# Editing a minibinder against a PRC-barrel domain-containing protein

The target was a PRC-barrel domain-containing protein from Methanobacteriaceae.

Target sequence: MKVTDFLGKRVVDRKAIEIGKVDDLIIEPETAMIKGIVISTGDFGLRRTDLFITPSQIEEVGDYVLLKNEKSDIREVKDSDLE

Starting minibinder: MARARARRRARGRYRLRRLFQEFKRAAIREFGVGPDELSEEPVEDLLRDILSEYDPDADEDEVRFIRELFALAFDFPPS

Folding the sequences together gives this model.
């Protein structure tokens, strides 16, 4: 599966509640790691809430990205995530 | 370019999409074409130039990592 197929995939939590779409990857080239995944949850222009997950929070990738956690356990992106 | 000059991220972390947008702008600026029209040699040179603005000590492993991600994410010619 190509990363372009991953970017834009719809994301569901452990209870299969859709929470958003994969918006971006946070990478650290010095260590060759993907440090985080940004999930966009809002409608265009009205509510923009980006959520942060790590690769370890992914249970399975198929037609949707299934997370191991419930939505309430997933935090918002912070400026420090981009440091 | 994420930051022009003097700015540094604390851990050298980047959003992949923003890094690719900087690459696209640089490709147009230097070669007049989109990134999908570049041959592999200009791609490597351009990536090295972009990364050196953030980390002057960026090495070949960092360039290779970014090139591989671009190839997976944006239909870049791999190798």
């Amino acid at each position: 599966m190509k990363v372009t197929d991953f970017l834009g995939k719809r994301v569901v939590d452990r209870k299969a509640i859709e929470i958003g779409k994969v918006d971006d990857l946070i990478i650290e080239p010095e260590t060759a790691m993907i440090k985080g995944i940004v999930i966009s949850t809002g409608d265009f222009g009205l509510r923009r809430t980006d959520l942060f997950i790590t690769p370890s929070q992914i249970e399975e990738v198929g037609d949707y990205v299934l997370l191991k956690n419930e939505k309430s356990d997933i935090r918002e992106v912070k400026d420090s995530d981009l440091e | 370019m994420a930051r022009a000059r003097a700015r540094r991220r604390a851990r050298g972390r980047y959003r992949l999409r923003r890094l690719f947008q900087e690459f696209k702008r640089a490709a147009i600026r230097e070669f007049g074409v989109g990134p999908d029209e570049l041959s592999e040699e200009p791609v490597e040179d351009l990536l090295r130039d972009i990364l050196s603005e953030y980390d002057p000590d960026a090495d070949e492993d960092e360039v290779r990592f970014i090139r591989e991600l671009f190839a997976l994410a944006f239909d870049f010619p791999p190798s």

All structures and binding outcomes here came from prediction, and none was measured in an experiment.

## Arginine 15 to serine, lysine 24 to arginine

The binder's loop residue Arg15 lay against target Asp24 and Leu82; its helical Lys24 made no lasting contact. Predicted affinity was higher, and this mutant became the template. Ser15 hydrogen-bonded to target Asp24, while binder Arg24 stayed unengaged. A short hydroxyl side chain may suit that carboxylate better than a long, flexible one.

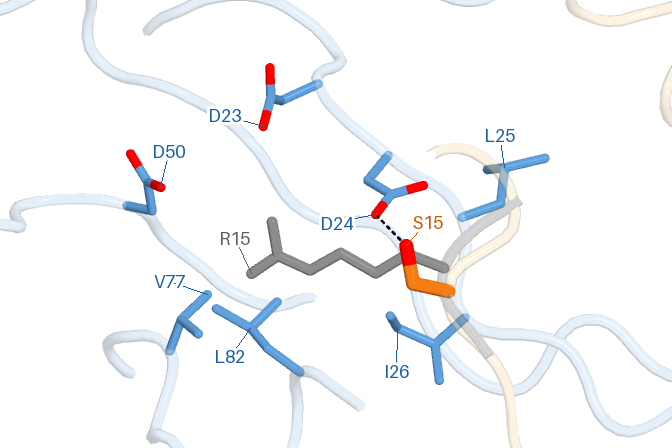
Arginine 15 to serine near target Asp24 and Leu82, with the old side chain gray, the new orange and the target blue. Each close-up shows one of several predicted models, with close polar atoms joined by dashes; the text follows the consensus of the predictions, so the two can differ.

## Tyrosine 14 to valine, leucine 69 to glutamate

Tyr14 paired its backbone with target Ile27 and touched Pro29. Leu69, in the third helix, also met Ile27. The mutant came out far behind in the prediction, with no reliable placement. A charge against hydrophobic Ile27 was plausibly costly, as was losing the ring.

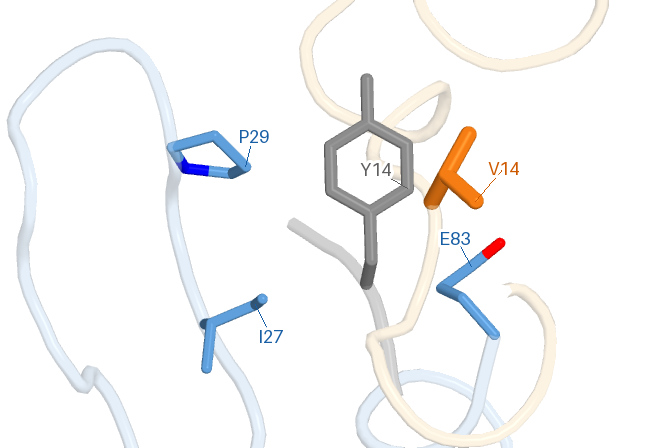
Tyrosine 14 to valine, overlaid on the template's pose, near target Ile27 and Pro29.

## Leucine 19 to tryptophan, phenylalanine 65 to leucine

Leu19 grazed target Ile27, while Phe65 covered Ile27, Pro29, Ala32 and Met33. The pair was expected to hurt badly, and the binding mode became uncertain. Leucine may have underfilled that hydrophobic patch, or tryptophan crowded its edge.

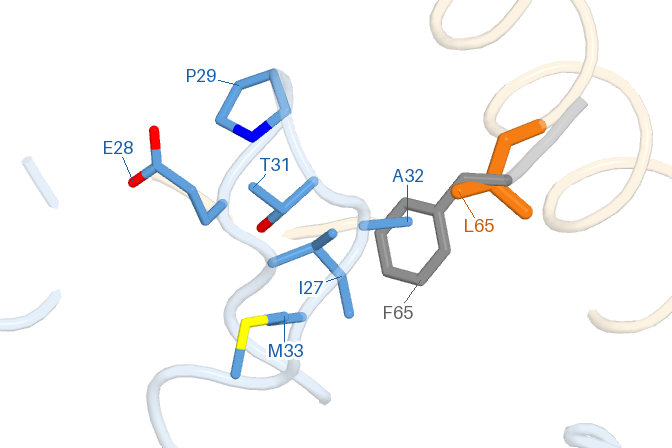
Phenylalanine 65 to leucine beside target Ile27, Pro29, Ala32 and Met33.

## Arginine 13 to tyrosine, serine 15 to histidine, glutamate 62 to phenylalanine

Arg13 touched target Ile26 and the like-charged Lys35, and Ser15 bonded to Asp24. Glu62 rested on target Pro29 and Glu30, hydrogen-bonding to the latter's backbone despite their shared charge. Predicted affinity was much lower, with no dependable pose. Lost hydrogen bonds may have outweighed any relief from repulsion.

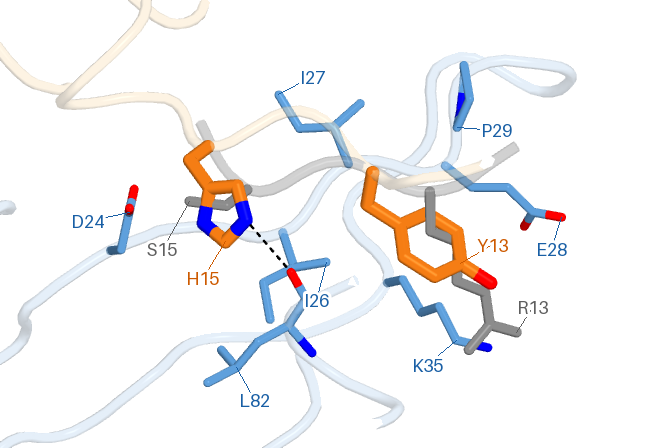
Arginine 13 to tyrosine and serine 15 to histidine near target Asp24, Ile26 and Lys35.

## Arginine 11 to histidine, glutamate 62 to histidine, leucine 72 to methionine

Arg11 brushed target Glu83, Leu72 brushed Asp5 and Phe6, and Glu62 held the Glu30 backbone. The prediction put this mutant far behind and could not place it confidently. Glu62, having the most contact to lose, was the likeliest cause.

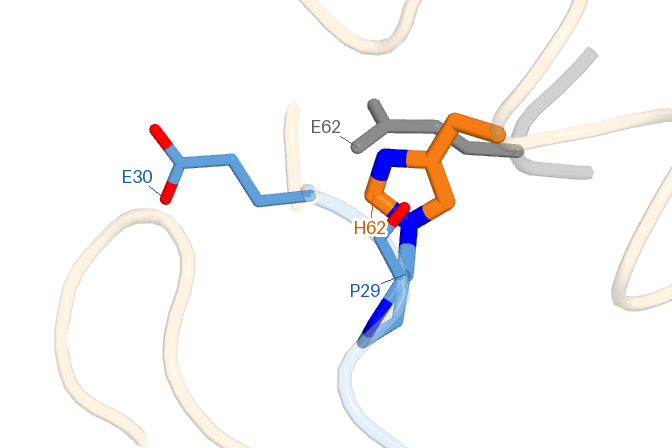
Glutamate 62 to histidine beside target Pro29 and Glu30.

## Leucine 69 to methionine, phenylalanine 74 to tryptophan

Leu69 sat against target Ile27, and loop residue Phe74 against Leu7. Predicted affinity was lower. Both contacts survived, and Met69 also reached target Ile34, so the contacts did not explain the decline.

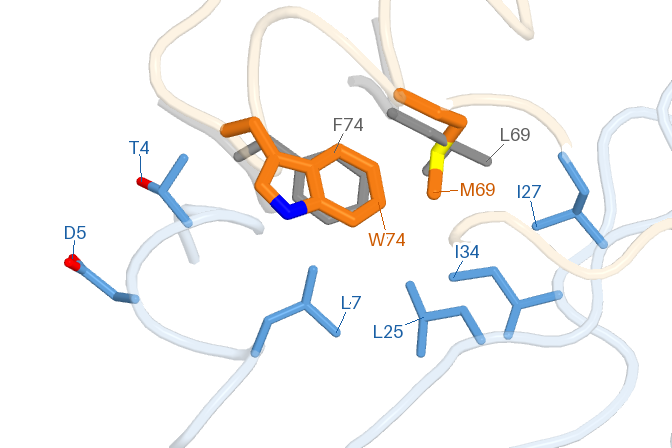
Leucine 69 to methionine and phenylalanine 74 to tryptophan near target Leu7, Ile27 and Ile34.

## Leucine 69 to tyrosine, leucine 72 to methionine

Leu69 contacted target Ile27, whereas Leu72 only skimmed Asp5 and Phe6. These edits were expected to hurt severely, and no convincing complex emerged. Taken with the glutamate and methionine mutants, this suggested that position 69 preferred a compact, branched hydrophobe, although it was never edited alone.

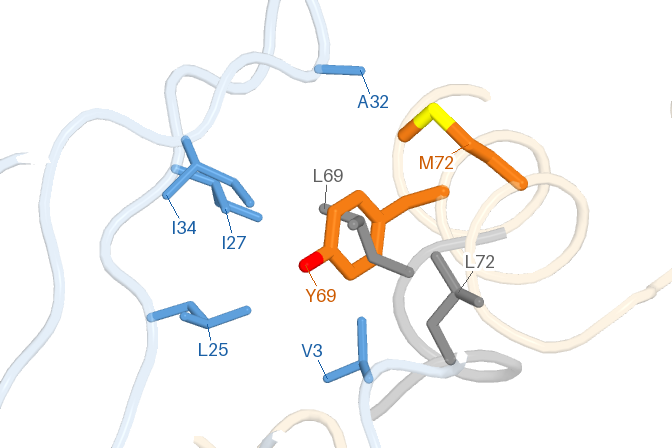
Leucine 69 to tyrosine and leucine 72 to methionine near target Val3, Ile27 and Ile34.

## Phenylalanine 20 to methionine, phenylalanine 65 to tyrosine, aspartate 75 to glycine

Phe20 had no persistent target contact, Asp75 grazed target Met1, and Phe65 filled the patch around Pro29. Predicted affinity fell sharply, leaving the pose unresolved. Tyrosine's hydroxyl may have been unwelcome among nonpolar groups, though the other edits could have disturbed the binder's fold.

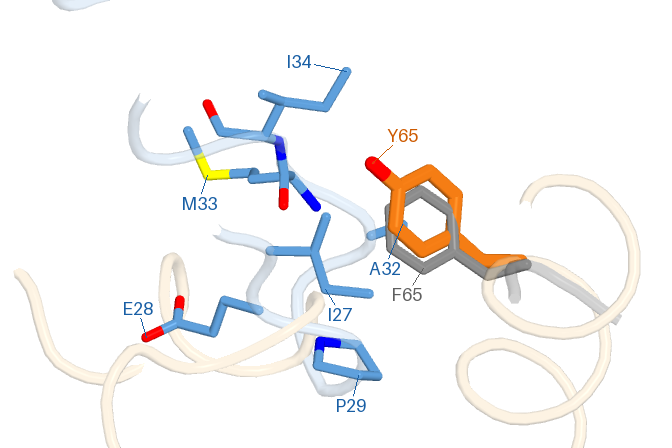
Phenylalanine 65 to tyrosine, overlaid on the template's pose, near target Ile27, Pro29 and Met33.

## Arginine 17 to proline, glutamate 62 to alanine

Arg17, in the first helix, salt-bridged target Asp23, bonded to its backbone, and used its own backbone to bond to Asp24. Glu62 held the target's Glu30 backbone. The mutant trailed far behind in the prediction, without a trustworthy pose. Proline lacks both the charge and the backbone NH, and alanine's side chain cannot hydrogen-bond, so either could have been responsible.

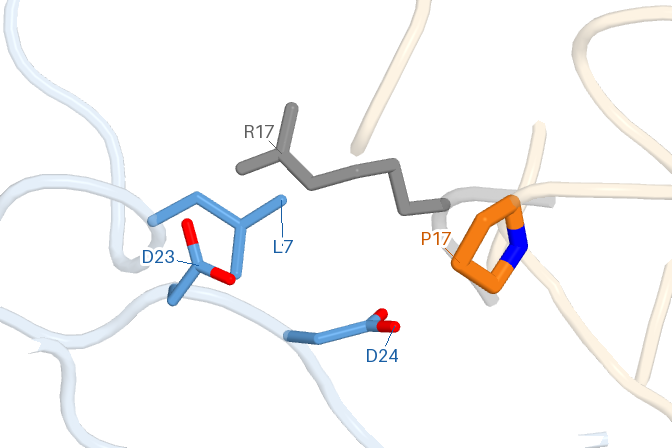
Arginine 17 to proline, overlaid on the template's pose, beside target Asp23 and Asp24.

## Arginine 11 to proline, arginine 13 to serine, alanine 71 to glycine

Arg11 skimmed target Glu83, Arg13 lay against Ile26 and the positive Lys35, and Ala71 had no stable contact. This mutant came out ahead in the prediction and became the template. Ser13 hydrogen-bonded to the target's Glu83 backbone, Gly71 brushed Met1 and Lys2, and Pro11 made no lasting contact.

The binder shifted: Leu16 and Phe20 gained target Val3, and Arg17 reached Leu7, which binder Ala73 and Phe74 left. Relieving repulsion with target Lys35 may have helped, but no edit was isolated.

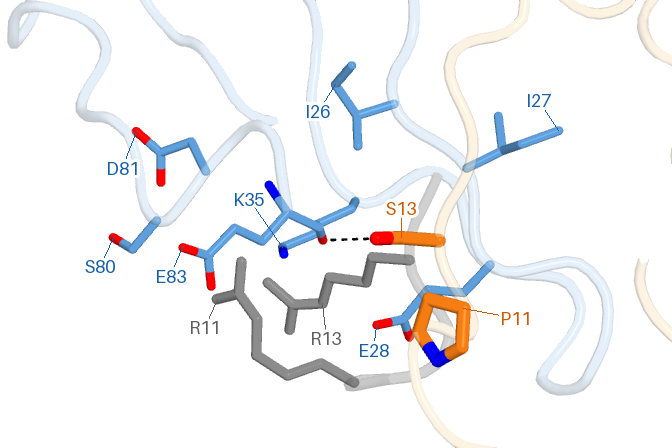
Arginine 13 to serine and arginine 11 to proline near target Ile26, Lys35 and Glu83.

## Phenylalanine 65 to isoleucine, proline 78 to phenylalanine

Phe65 still covered target Ile27, Pro29, Ala32 and Met33, and Pro78 touched Pro55. Predicted affinity was far lower, and the placement was unreliable. As with leucine and tyrosine, a second edit clouded the cause, but the patch seemed to favor a flat, wholly nonpolar ring.

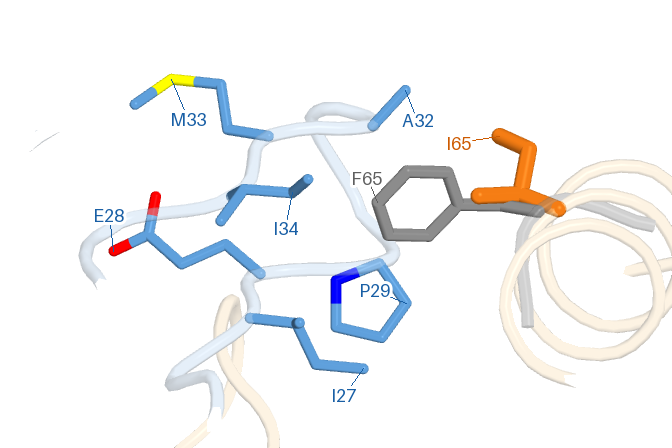
Phenylalanine 65 to isoleucine, overlaid on the template's pose, near target Ile27, Pro29 and Met33.

## Glycine 12 to isoleucine, leucine 16 to tryptophan

Gly12 lightly touched target residues Ile27 to Pro29. Leu16 packed against target Val3, Leu25 and Ile27, its backbone bonding to Asp24 and Leu25. Predicted affinity was essentially unchanged, so the template stayed. Ile12 remained peripheral, and Trp16 kept the backbone bonds while trading Ile27 for Leu7. Binder Phe74 gained target Met1 and Val3 as Phe20 lost Val3 and Thr4, so the changes perhaps cancelled.

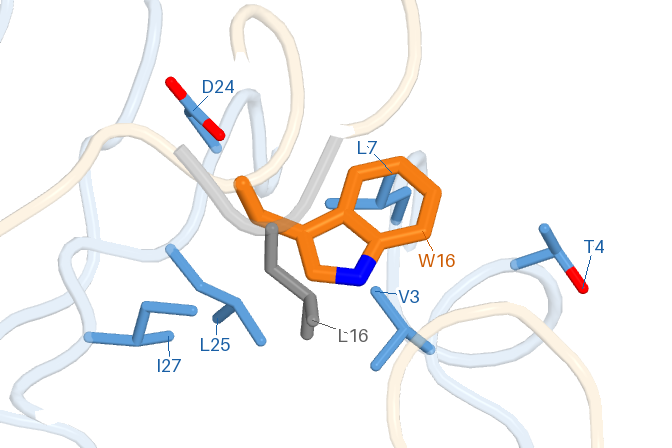
Leucine 16 to tryptophan among target Val3, Leu7, Leu25 and Ile27.

## Tyrosine 14 to methionine, leucine 16 to phenylalanine

Tyr14 lay on target Ile27 and Pro29, and Leu16 on Val3, Leu25 and Ile27. The combination was expected to hurt. Met14 preserved tyrosine's contacts, while Phe16 exchanged Ile27 for Leu7. Binder Arg17, Phe20 and Asp36 lost target Leu7, Val3 and Lys2, respectively. Since tryptophan at 16 had been tolerated, losing the Tyr14 ring may have mattered more than added bulk.

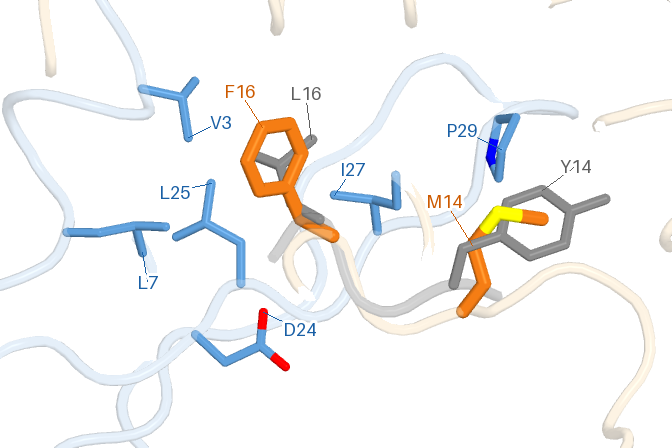
Leucine 16 to phenylalanine and tyrosine 14 to methionine near target Val3, Leu7, Ile27 and Pro29.

## Glycine 12 to leucine, leucine 72 to asparagine

Gly12 skirted target Ile27 to Pro29. Leu72 now packed against target Met1, Lys2, Val3 and Phe6, with a backbone bond to Met1. Predicted affinity was higher, making this the new template. Leu12 touched the target only lightly, Asn72 merely brushed Met1, and binder Phe74 settled against Met1. The contacts did not clearly explain the gain; asparagine may have let the loop rearrange.

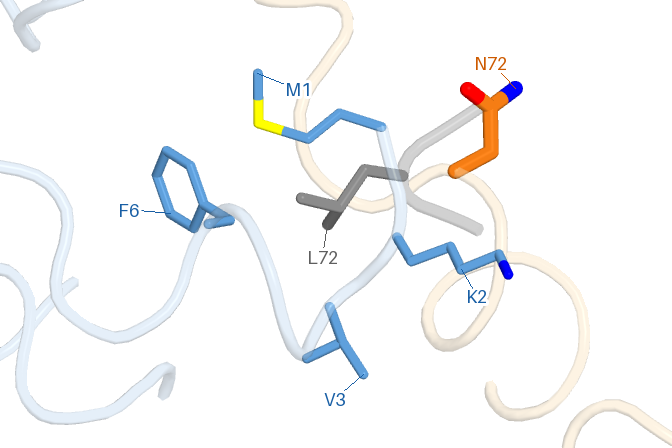
Leucine 72 to asparagine near target Met1, Lys2, Val3 and Phe6.

## Isoleucine 66 to methionine, phenylalanine 70 to leucine

Ile66 rested on target Pro29. Phe70 packed against target Val3 and paired backbones with it. The prediction left this mutant far behind. Met66 moved to Ile27, Leu70 lost steady contact, and binder Phe65 lost target Met33. The third helix had probably loosened its grip.

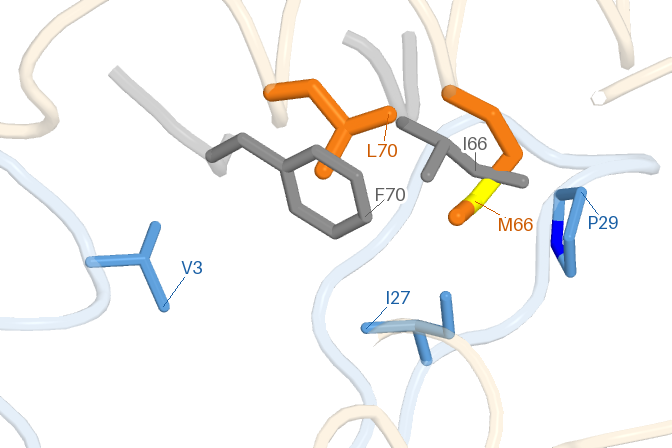
Isoleucine 66 to methionine and phenylalanine 70 to leucine near target Val3, Ile27 and Pro29.

## Tyrosine 14 to isoleucine, serine 15 to glycine

Tyr14 held target Ile27 and Pro29, and Ser15 bonded to Asp24. Predicted affinity dropped steeply, with no credible pose. Glycine removed the hydroxyl and added flexibility, while isoleucine, like valine earlier, may have been a poor substitute for a ring against Pro29.

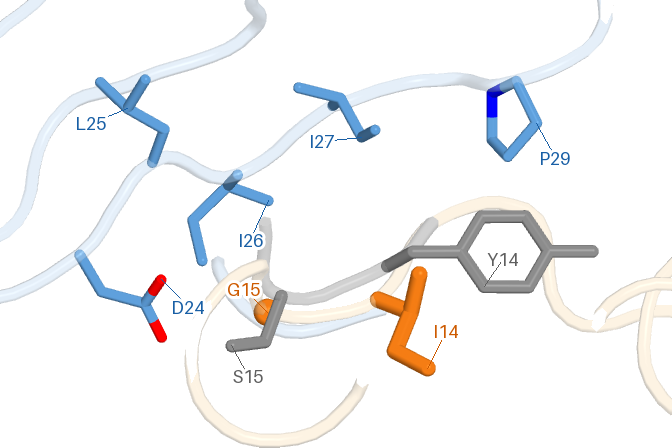
Tyrosine 14 to isoleucine and serine 15 to glycine near target Asp24, Ile27 and Pro29.

## Leucine 12 to phenylalanine, phenylalanine 70 to leucine, proline 78 to asparagine

Leu12 grazed target Ile27 to Glu30, Phe70 gripped Val3, and Pro78 was unengaged. These edits were expected to hurt considerably. Phe12 stayed marginal, Asn78 found no partner, and Leu70 only brushed Val3, without the backbone bond. Both Leu70 mutants thus weakened that contact, suggesting it depended on the ring.

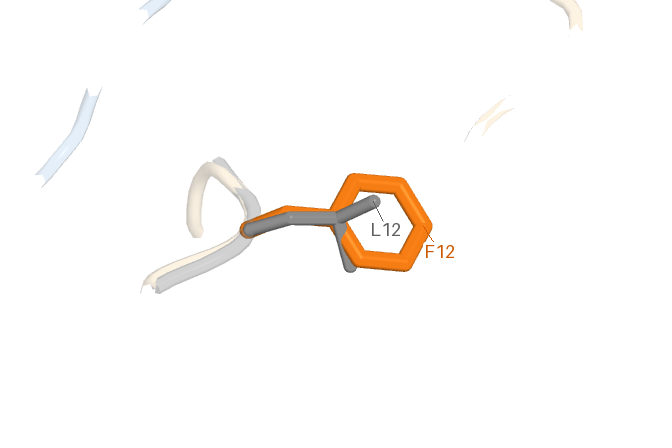
Leucine 12 to phenylalanine, with no target residue near enough to be drawn.

## Leucine 12 to tryptophan, arginine 17 to lysine

Leu12 bordered target Ile27 to Glu30, and Arg17 engaged Leu7, Asp23 and Asp24. Predicted affinity was much lower. Trp12 added no contacts. Lys17 kept the salt bridge and its Asp24 contacts but lost Leu7 and the Asp23 backbone bond; binder Phe20 also left target Val3 and Thr4. Charge alone may not replace arginine's branched hydrogen-bonding group, though an aromatic at 12 could share the blame.

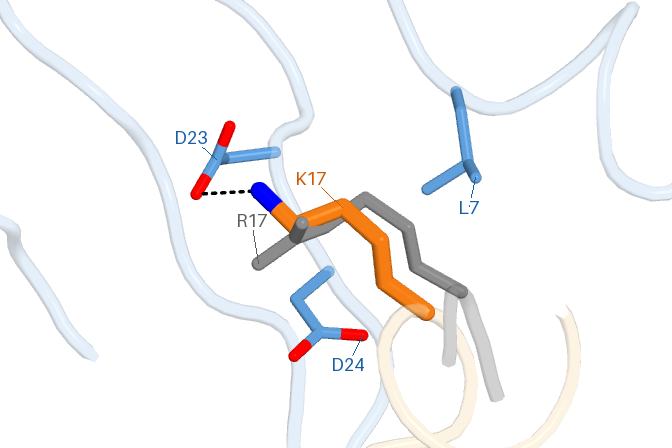
Arginine 17 to lysine beside target Leu7, Asp23 and Asp24.

## What the predictions favored

The best design carried Pro11, Leu12, Ser13, Ser15, Arg24, Gly71 and Asn72. It came out far ahead of the start in the prediction, with a confidently modelled interface.

Final sequence: MARARARRRAPLSYSLRRLFQEFRRAAIREFGVGPDELSEEPVEDLLRDILSEYDPDADEDEVRFIRELFGNAFDFPPS

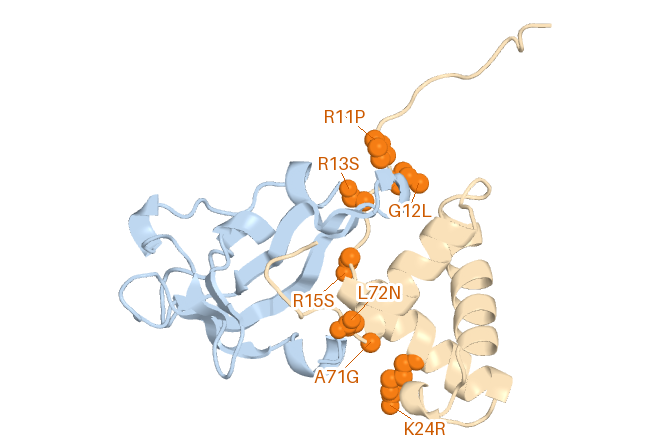
The final complex, with the target pale blue, the binder pale orange and side chains differing from the start as orange spheres.

Because edits came in groups, each preference remained an inference. The predictions favored backbone pairing of binder Tyr14 and Leu16 with target Ile27 and Leu25. Around that pairing, they favored small hydroxyl side chains at 13 and 15, bonding to target Lys35 and Asp24, and arginine at 17 for Asp23.

The target's hydrophobic surface around Ile27 and Pro29 suited aromatic Tyr14 and Phe65 and branched Ile66 and Leu69, with Glu62 bonding to the target's Glu30 backbone. Target Val3 was covered by Leu16, Phe20 and Phe70, and target Phe6 by Phe74 and Phe76.

The predictions argued against removing the rings at 14, 65 or 70, putting polar groups at 65 or 69, replacing Arg17 or Glu62, and placing aromatics at 12 or a positive charge beside target Lys35.